The surface this nanobody covers on Arabidopsis thaliana BUB3.3, a mitotic checkpoint protein, is made mostly of loops, with aromatic and aliphatic side chains lying among acidic ones.

Target sequence: MSGDRLEFENPIEDAVSRLRFSPQSNNLLVASWDSYLRLYDVESSSLSLELNSQAALLDCCFENESTSFTSGSDGFIRRYDLNAGTVDTIGRHDDISTSIVYSYEKGEVISTGFDEKIKFWDTRQRESLVFSTDAGGAVGCVTVSGNNLVVCVDASMHIYDLRNLDEAFQSYASQVEVPIRCITSVPYSRGYAVGSVDGRVAVDFPNTSCSSEIKYSFRCHPKSRNGRLDGVCINAIEFSPCGSGTFVTGDNEGYVISWNAKSRRRLNELPRYSNSIASLAFDHTGELLAIASSHTYQDAKEKEEAPQVFIHRL

Starting nanobody: QVQLQESGGGLVQPGGSLRLSCAASGFTFSSYAMSWVRQAPGEGREWVSSISWSGGSTYYADSVKGRFTIARDNVKNTLYLLMDSLKSDDTAVYYCAKHSYGLPWQRFDYWGQGTQVTVSS

The predicted pose of the binder on its target:
Amino acid sequence: MSGDRLEFENPIEDAVSRLRFSPQSNNLLVASWDSYLRLYDVESSSLSLELNSQAALLDCCFENESTSFTSGSDGFIRRYDLNAGTVDTIGRHDDISTSIVYSYEKGEVISTGFDEKIKFWDTRQRESLVFSTDAGGAVGCVTVSGNNLVVCVDASMHIYDLRNLDEAFQSYASQVEVPIRCITSVPYSRGYAVGSVDGRVAVDFPNTSCSSEIKYSFRCHPKSRNGRLDGVCINAIEFSPCGSGTFVTGDNEGYVISWNAKSRRRLNELPRYSNSIASLAFDHTGELLAIASSHTYQDAKEKEEAPQVFIHRL
Amino acid sequence: QVQLQESGGGLVQPGGSLRLSCAASGFTFSSYAMSWVRQAPGEGREWVSSISWSGGSTYYADSVKGRFTIARDNVKNTLYLLMDSLKSDDTAVYYCAKHSYGLPWQRFDYWGQGTQVTVSS
């Protein structure tokens, strides 16, 4: 296992669902099924905040250094004042709320849920819910980049133009042809990288007119293994913000692997973690990688190893 | 205090039907996923079915799919299991269970006392 393990005042008692670095600092959000949202200052190696929300948290995002949001098991969308250490609700999905992201282009929070809705929230207004539309199915993962929102339904990307939400989404079939587990935007192009439930990565370019943007896919683990690593789910995929084309994958077998999307080369593999890789996050400089070693599902009869969060310096 | 109280069990012939109920109190029922779990004599506990807080998502073990229906009434704070086409293999004590933080795939933190279902000719 590589990196410095983070310590928390209230030990993490259930899965880590999402790690997010601030876009402007080394502040790290840690969302957990144990209902806590935790804020950790990686620069000073200190825990800043732990807030109990009374629901399993499935995703989180920063608006800015003082405000963040979560989605959770009870469908509520919660807003956190990170300075005051308070939480309130701004709205609710009609079932479990699964993903939440912030659009800096729109100044709005975007959430998805098992109600198959995409909801848009603007906390600057008296009524926070400002728009709702159909996702076109059960959403597995979400990303936002500029004016594009992408929600993954099975093996398809449903692409929304944030400037014209009244129009139907565009459906794009990913090369992986099995359910997409994770997605991230390629920072130097209009492309997307996806990880599949069966251990494949694809880099896709919907609506490309650029001849140099050629889609491709590969397996994270070679098929020459005797099949025991076949179908290892890719739980997390993230690009370094520095534009070099470096991205990382994290899988159900505890492997964190770095790749270069431009050269299509495998760069490095960290020592295997003891649990699945549930989430990965780069800090805003690309110098730090946060790694959640945590189960990603739970058998009601089985005990899981305690989730851990590591900071790996690149 | 979280309390879960099952009822509606009994003796029934193969092919028969039963409806189990679980009255919930001591927590915000409408915020939590709930499950039915059963235990046959001398066996471990077996997950049967789960339902999301709203009732919009339901999940079933393969052994009961198509025969059992989970439902909830968030006004009455009650969980239900409608069991049709019962088989001798369904003989067990049936427990209502609350998930610890409300995900239907999370571990349980509270259980009811159970209600006996016996399928016998």

Numbering runs sequentially along each chain and follows no antibody scheme. All structures and binding outcomes here are computed, not measured.

Round 1 makes two CDR3 mutations, p.His99Glu and p.Gln106Ser. His99 has no stable contact, while Gln106 hydrogen-bonds to target Asp14 and both packs against target Trp33 and bonds to its backbone. The pair is strongly disfavored by the calculation. No reliable binding pose emerges, so contacts cannot show which mutation is responsible.

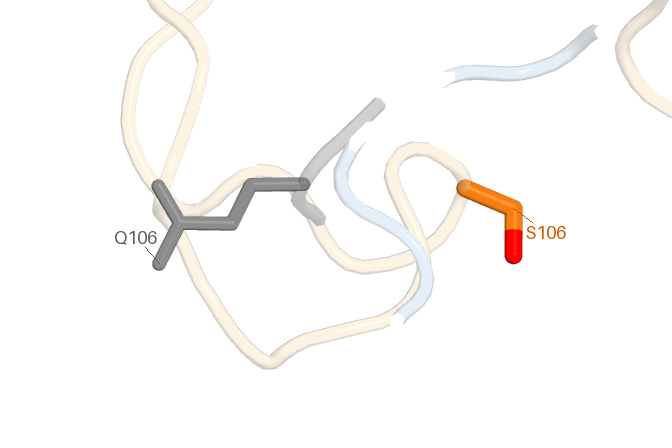
The p.Gln106Ser site, with the old binder overlaid on the new pose, shows the old side chain in gray and the new in orange, with no target residue (otherwise blue) near enough to draw. Each close-up shows one of several predicted models, with close polar atoms joined by dashes; the discussion ignores those that don't recur across predictions.

Round 2 pairs p.Gln106Ser with p.Ser100Lys, at a CDR3 serine that only grazes target Asp14. This ranks far lower than the start. Lys100 finds no steady partner and Ser106 just brushes target Trp33, so the glutamine's bonds probably go uncompensated.

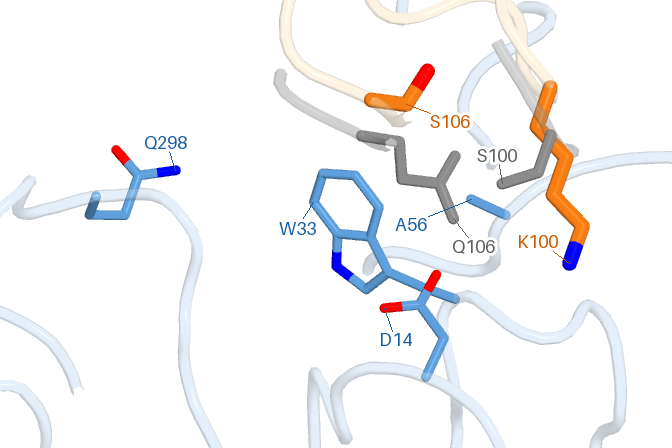
Mutations p.Gln106Ser and p.Ser100Lys with target Asp14, Trp33, Ala56 and Gln298.

Round 3 tests p.Ser100Lys alone, beside target Asp14. It is predicted to be very harmful. Lys100 forms a salt bridge with target Glu13, but CDR2 loses contacts with target Asp74 and Asp95. The new charge pair may come at the expense of the fit elsewhere.

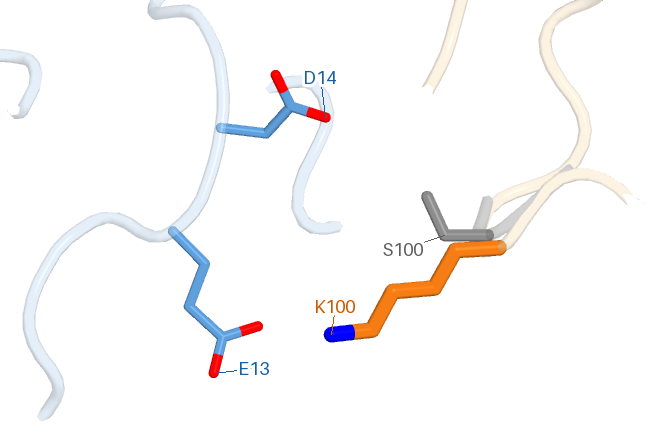
Mutation p.Ser100Lys with target Glu13 and Asp14.

Round 4 combines p.Tyr32Phe, p.Ser100Lys, p.Leu103Met and p.Gln106Ala. Tyr32 in CDR1 has no lasting contact, whereas Leu103 in CDR3 sits on a largely hydrophobic patch of target Trp33, Ala56, Leu58, Ser73 and Ile96. The set is predicted to be harmless but no improvement, so the start is kept. Met103 covers part of that patch, Lys100 and Ala106 make only glancing contacts, and binder Tyr101 gains hydrogen bonds to target Asp14 and the Trp33 backbone. Tyr101 may be taking over the glutamine's job.

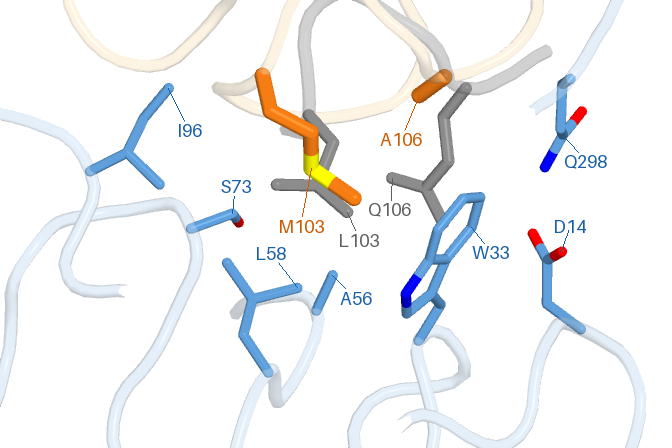
Mutations p.Leu103Met and p.Gln106Ala with target residues including Asp14, Trp33 and Ile96.

Round 5 joins p.Ser100Lys and p.Gln106Ala with p.Gly56Lys and p.Tyr59Phe in CDR2, where Gly56 skims target Asp95 and Tyr59 skims target Phe114. The result ranks higher, and all four mutations enter the best design so far. Lys56 lies against target Asp115 and Glu116, Phe59 packs against target Phe114, and Lys100 forms a salt bridge with target Asp14, while Ala106 contributes little contact. Lysines suit these acidic surroundings, and the small alanine may leave Asp14 accessible to Lys100, though no single mutation can be credited.

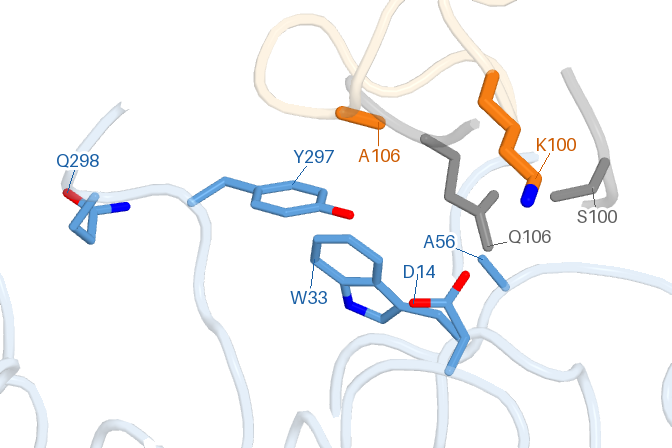
Mutations p.Gln106Ala and p.Ser100Lys with target residues including Asp14, Trp33 and Tyr297.

Round 6 introduces p.Ser54Thr, p.Ser57Thr and p.Leu103Ile. In CDR2, Ser54 bonds to target Asp95 through both backbone and side chain, and Ser57 bonds to the backbone of target Phe114; Leu103 occupies the hydrophobic patch. The calculation strongly disfavors the trio. The replacements keep most of these contacts, but Thr54 lacks the backbone bond and binder Lys56 leaves its acidic partners. Beta-branching at position 54 might shift CDR2, although the contacts hardly explain so large a drop.

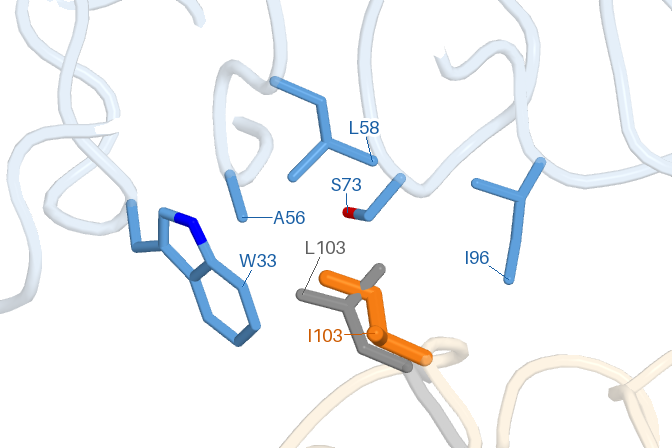
Mutation p.Leu103Ile with target Trp33, Ala56, Leu58, Ser73 and Ile96.

Round 7 tries p.Lys56Gly, p.Phe59Trp and p.Leu103Ile, altering the residues that meet target Asp115 and Glu116, target Phe114, and the hydrophobic patch, respectively. It ranks slightly lower. Trp59 and Ile103 retain their predecessors' partners, while Gly56 scarcely reaches the target. Losing the lysine's contacts may cost a little in this setting.

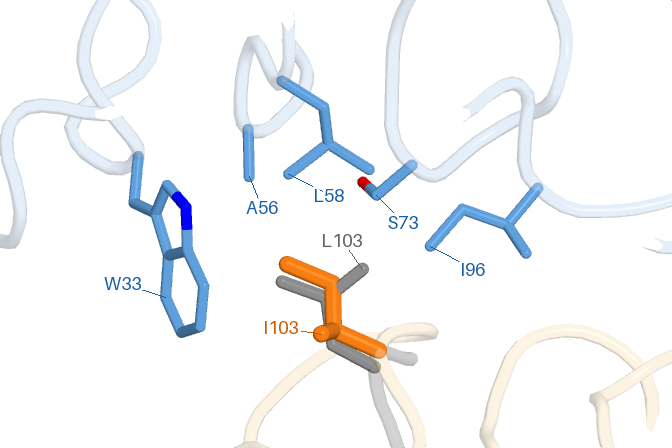
The p.Leu103Ile site among target residues including Trp33, Leu58 and Ile96.

Round 8 brings p.Ser31Asp, p.Lys56Gly and p.Leu103Met. Ser31 in CDR1 has no steady partner, Lys56 rests on the acidic pair, and Leu103 touches target Trp33, Leu58, Ser73 and Ile96. Slightly favored by the calculation, this becomes the best design so far. Met103 contacts target Trp33, Ala56 and Ile96, and although Gly56 gives up the acidic pair, binder Ser57 regains hydrogen bonds to target Asp95, perhaps compensating. Asp31 makes no stable contact.

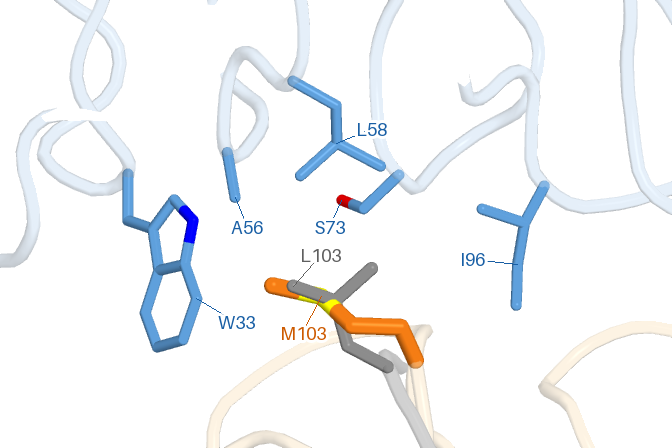
Mutation p.Leu103Met with target Trp33, Ala56, Leu58, Ser73 and Ile96.

Round 9 applies p.Ser57Val and p.Met103Ile, replacing the serine bonded to target Asp95 and the methionine on the patch. The prediction is mildly harmful. Val57 packs against target Phe114, and Ile103 reaches target Leu58 and Ser73 in place of Ala56. The lost serine bonds may matter, as may binder Phe59 leaving target Phe114 and binder Lys100 losing its salt bridge.

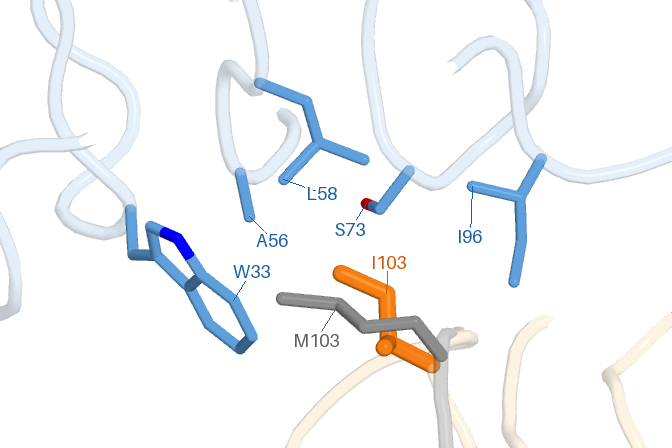
Mutation p.Met103Ile with target Trp33, Ala56, Leu58, Ser73 and Ile96.

Round 10 changes the same two contact residues with p.Ser57Thr and p.Met103Val, and the unpartnered aspartate with p.Asp31Ser. This design ranks lower. Thr57 preserves the bonds to target Asp95 and touches target Phe114, which binder Phe59 again loses. Val103 meets target Trp33, Ser73 and Ile96 and may be too short to fill the patch well.

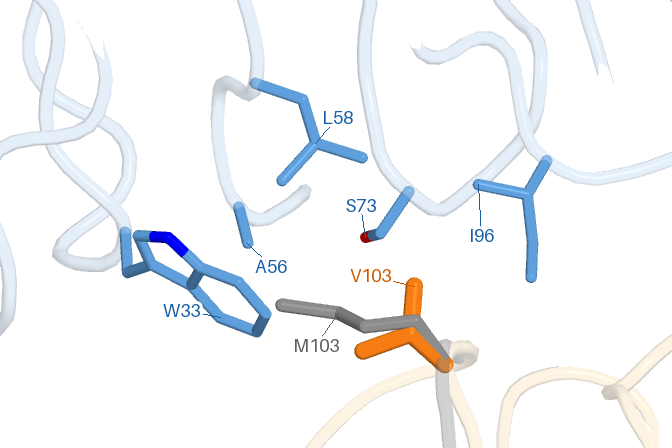
Mutation p.Met103Val with target residues including Trp33, Ser73 and Ile96.

Round 11 couples p.Asp31Ser, away from any steady contact, with p.Met103Ile on the patch. The calculation disfavors it. Ile103 touches target Trp33, Leu58 and Ser73 but not Ile96, and binder Ser57 trades its bonds to target Asp95 for one to the Phe114 backbone. Sharing p.Asp31Ser with the previous round suggests that the aspartate helps, but no contact explains how.

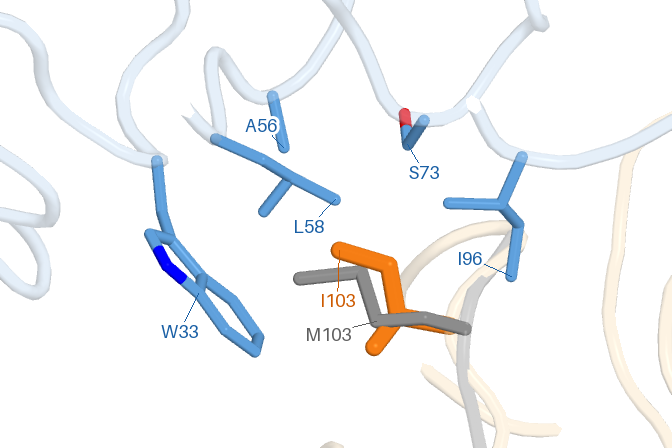
The p.Met103Ile site among target residues including Trp33, Leu58 and Ser73.

Round 12 makes p.Gly56Lys, p.Ser57Ile and p.Arg107Lys. Gly56 grazes target Asp95, Ser57 bonds to it, and Arg107 in CDR3 forms a salt bridge with target Glu304. Together they are predicted to be harmful. Lys56 returns to the acidic pair and Ile57 lies against target Phe114 and Ala138, but Lys107 contacts target Gln298 instead of Glu304. Losing the longer arginine's salt bridge is a plausible cause.

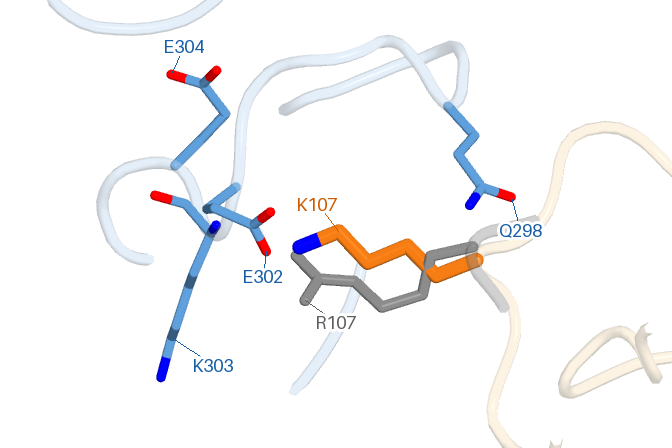
Mutation p.Arg107Lys with target Gln298, Glu302, Lys303 and Glu304.

Round 13 combines p.Phe27Gly, p.Gly56Lys, p.Ser57Val and p.Met103Ile. Phe27 in CDR1 has no stable contact, Gly56 and Ser57 face target Asp95, and Met103 covers the patch. The combination is predicted to be helpful and becomes the best design so far. Lys56 meets target Asp115 and Glu116, Val57 meets target Phe114 and Ala138, and Ile103 meets target Trp33 and Ser73. Binder Ser54 and Tyr101 gain backbone hydrogen bonds, though Lys100 loses its salt bridge. Since Val57 and Ile103 ranked slightly lower in round 9, the difference lies with Lys56, Gly27 or both. The lysine may help seat CDR2, while any effect of Gly27, which lacks a steady contact, is presumably indirect.

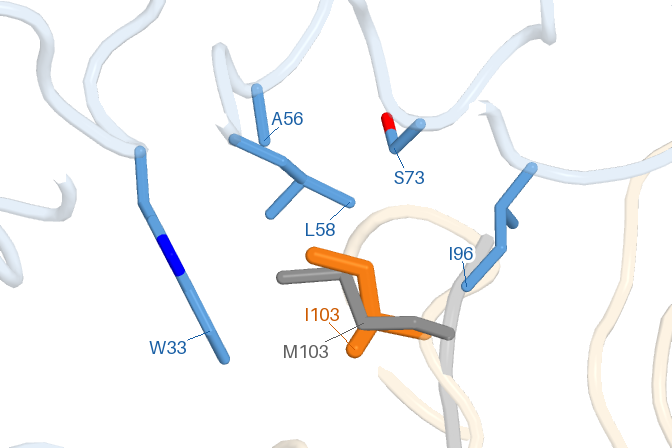
Mutation p.Met103Ile beside target residues including Trp33 and Ser73.

Round 14 tests p.Trp53Ser alone. This CDR2 tryptophan bonds to the backbone of target Ser73 and lies across target Asp74, Asp94, Asp95 and Ile96. The mutant ranks slightly lower. Ser53 hydrogen-bonds to target Asp95, which probably offsets part of the lost packing, and binder Lys56 slips off the acidic pair.

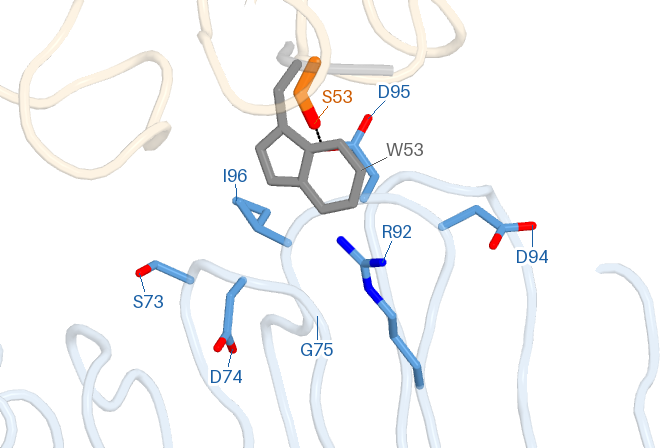
Mutation p.Trp53Ser with target residues including Ser73, Asp74, Asp94, Asp95 and Ile96.

The overall best is the round 13 design, which ranks far higher than the start and has a confidently predicted interface. It carries p.Phe27Gly, p.Ser31Asp, p.Gly56Lys, p.Ser57Val, p.Tyr59Phe, p.Ser100Lys, p.Leu103Ile and p.Gln106Ala.

Final nanobody: QVQLQESGGGLVQPGGSLRLSCAASGGTFSDYAMSWVRQAPGEGREWVSSISWSGKVTFYADSVKGRFTIARDNVKNTLYLLMDSLKSDDTAVYYCAKHKYGIPWARFDYWGQGTQVTVSS

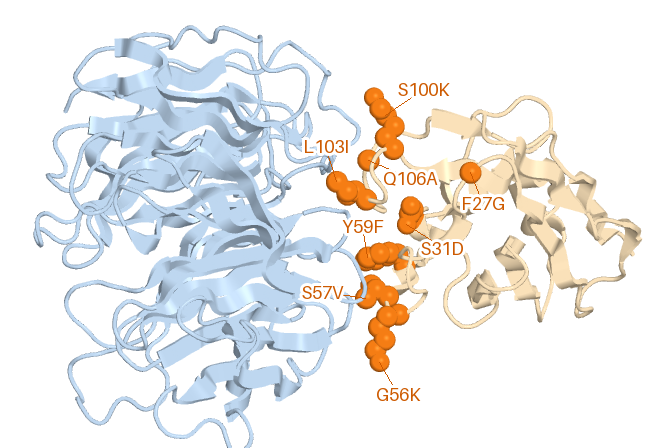
The whole final complex, with the target pale blue, the binder pale orange and side chains that differ from the start as orange spheres.

The predictions favor a binder that covers target Trp33, Ile96 and Phe114 with nonpolar groups and offers polar or positive partners to the surrounding acids. In CDR3, that means aromatic Tyr101 and Trp105, Pro104, and leucine, methionine or isoleucine at 103, depending on the other mutations. Arg107 pairs with target Glu304, and Lys100 fares well only in designs that also carry Ala106. In CDR2, Ser52 and Ser54 supply small hydrogen-bonding groups for target Asp95, Trp53 adds broad packing, Val57 and Phe59 cover target Phe114, and Lys56 reaches target Asp115 and Glu116.

The clearest things to avoid are Lys100 on its own and, less strongly, serine at 53. Glu99, Ser106, Thr54, Val103 and Lys107 appear only in disfavored combinations, so the case against each of these binder residues is less certain.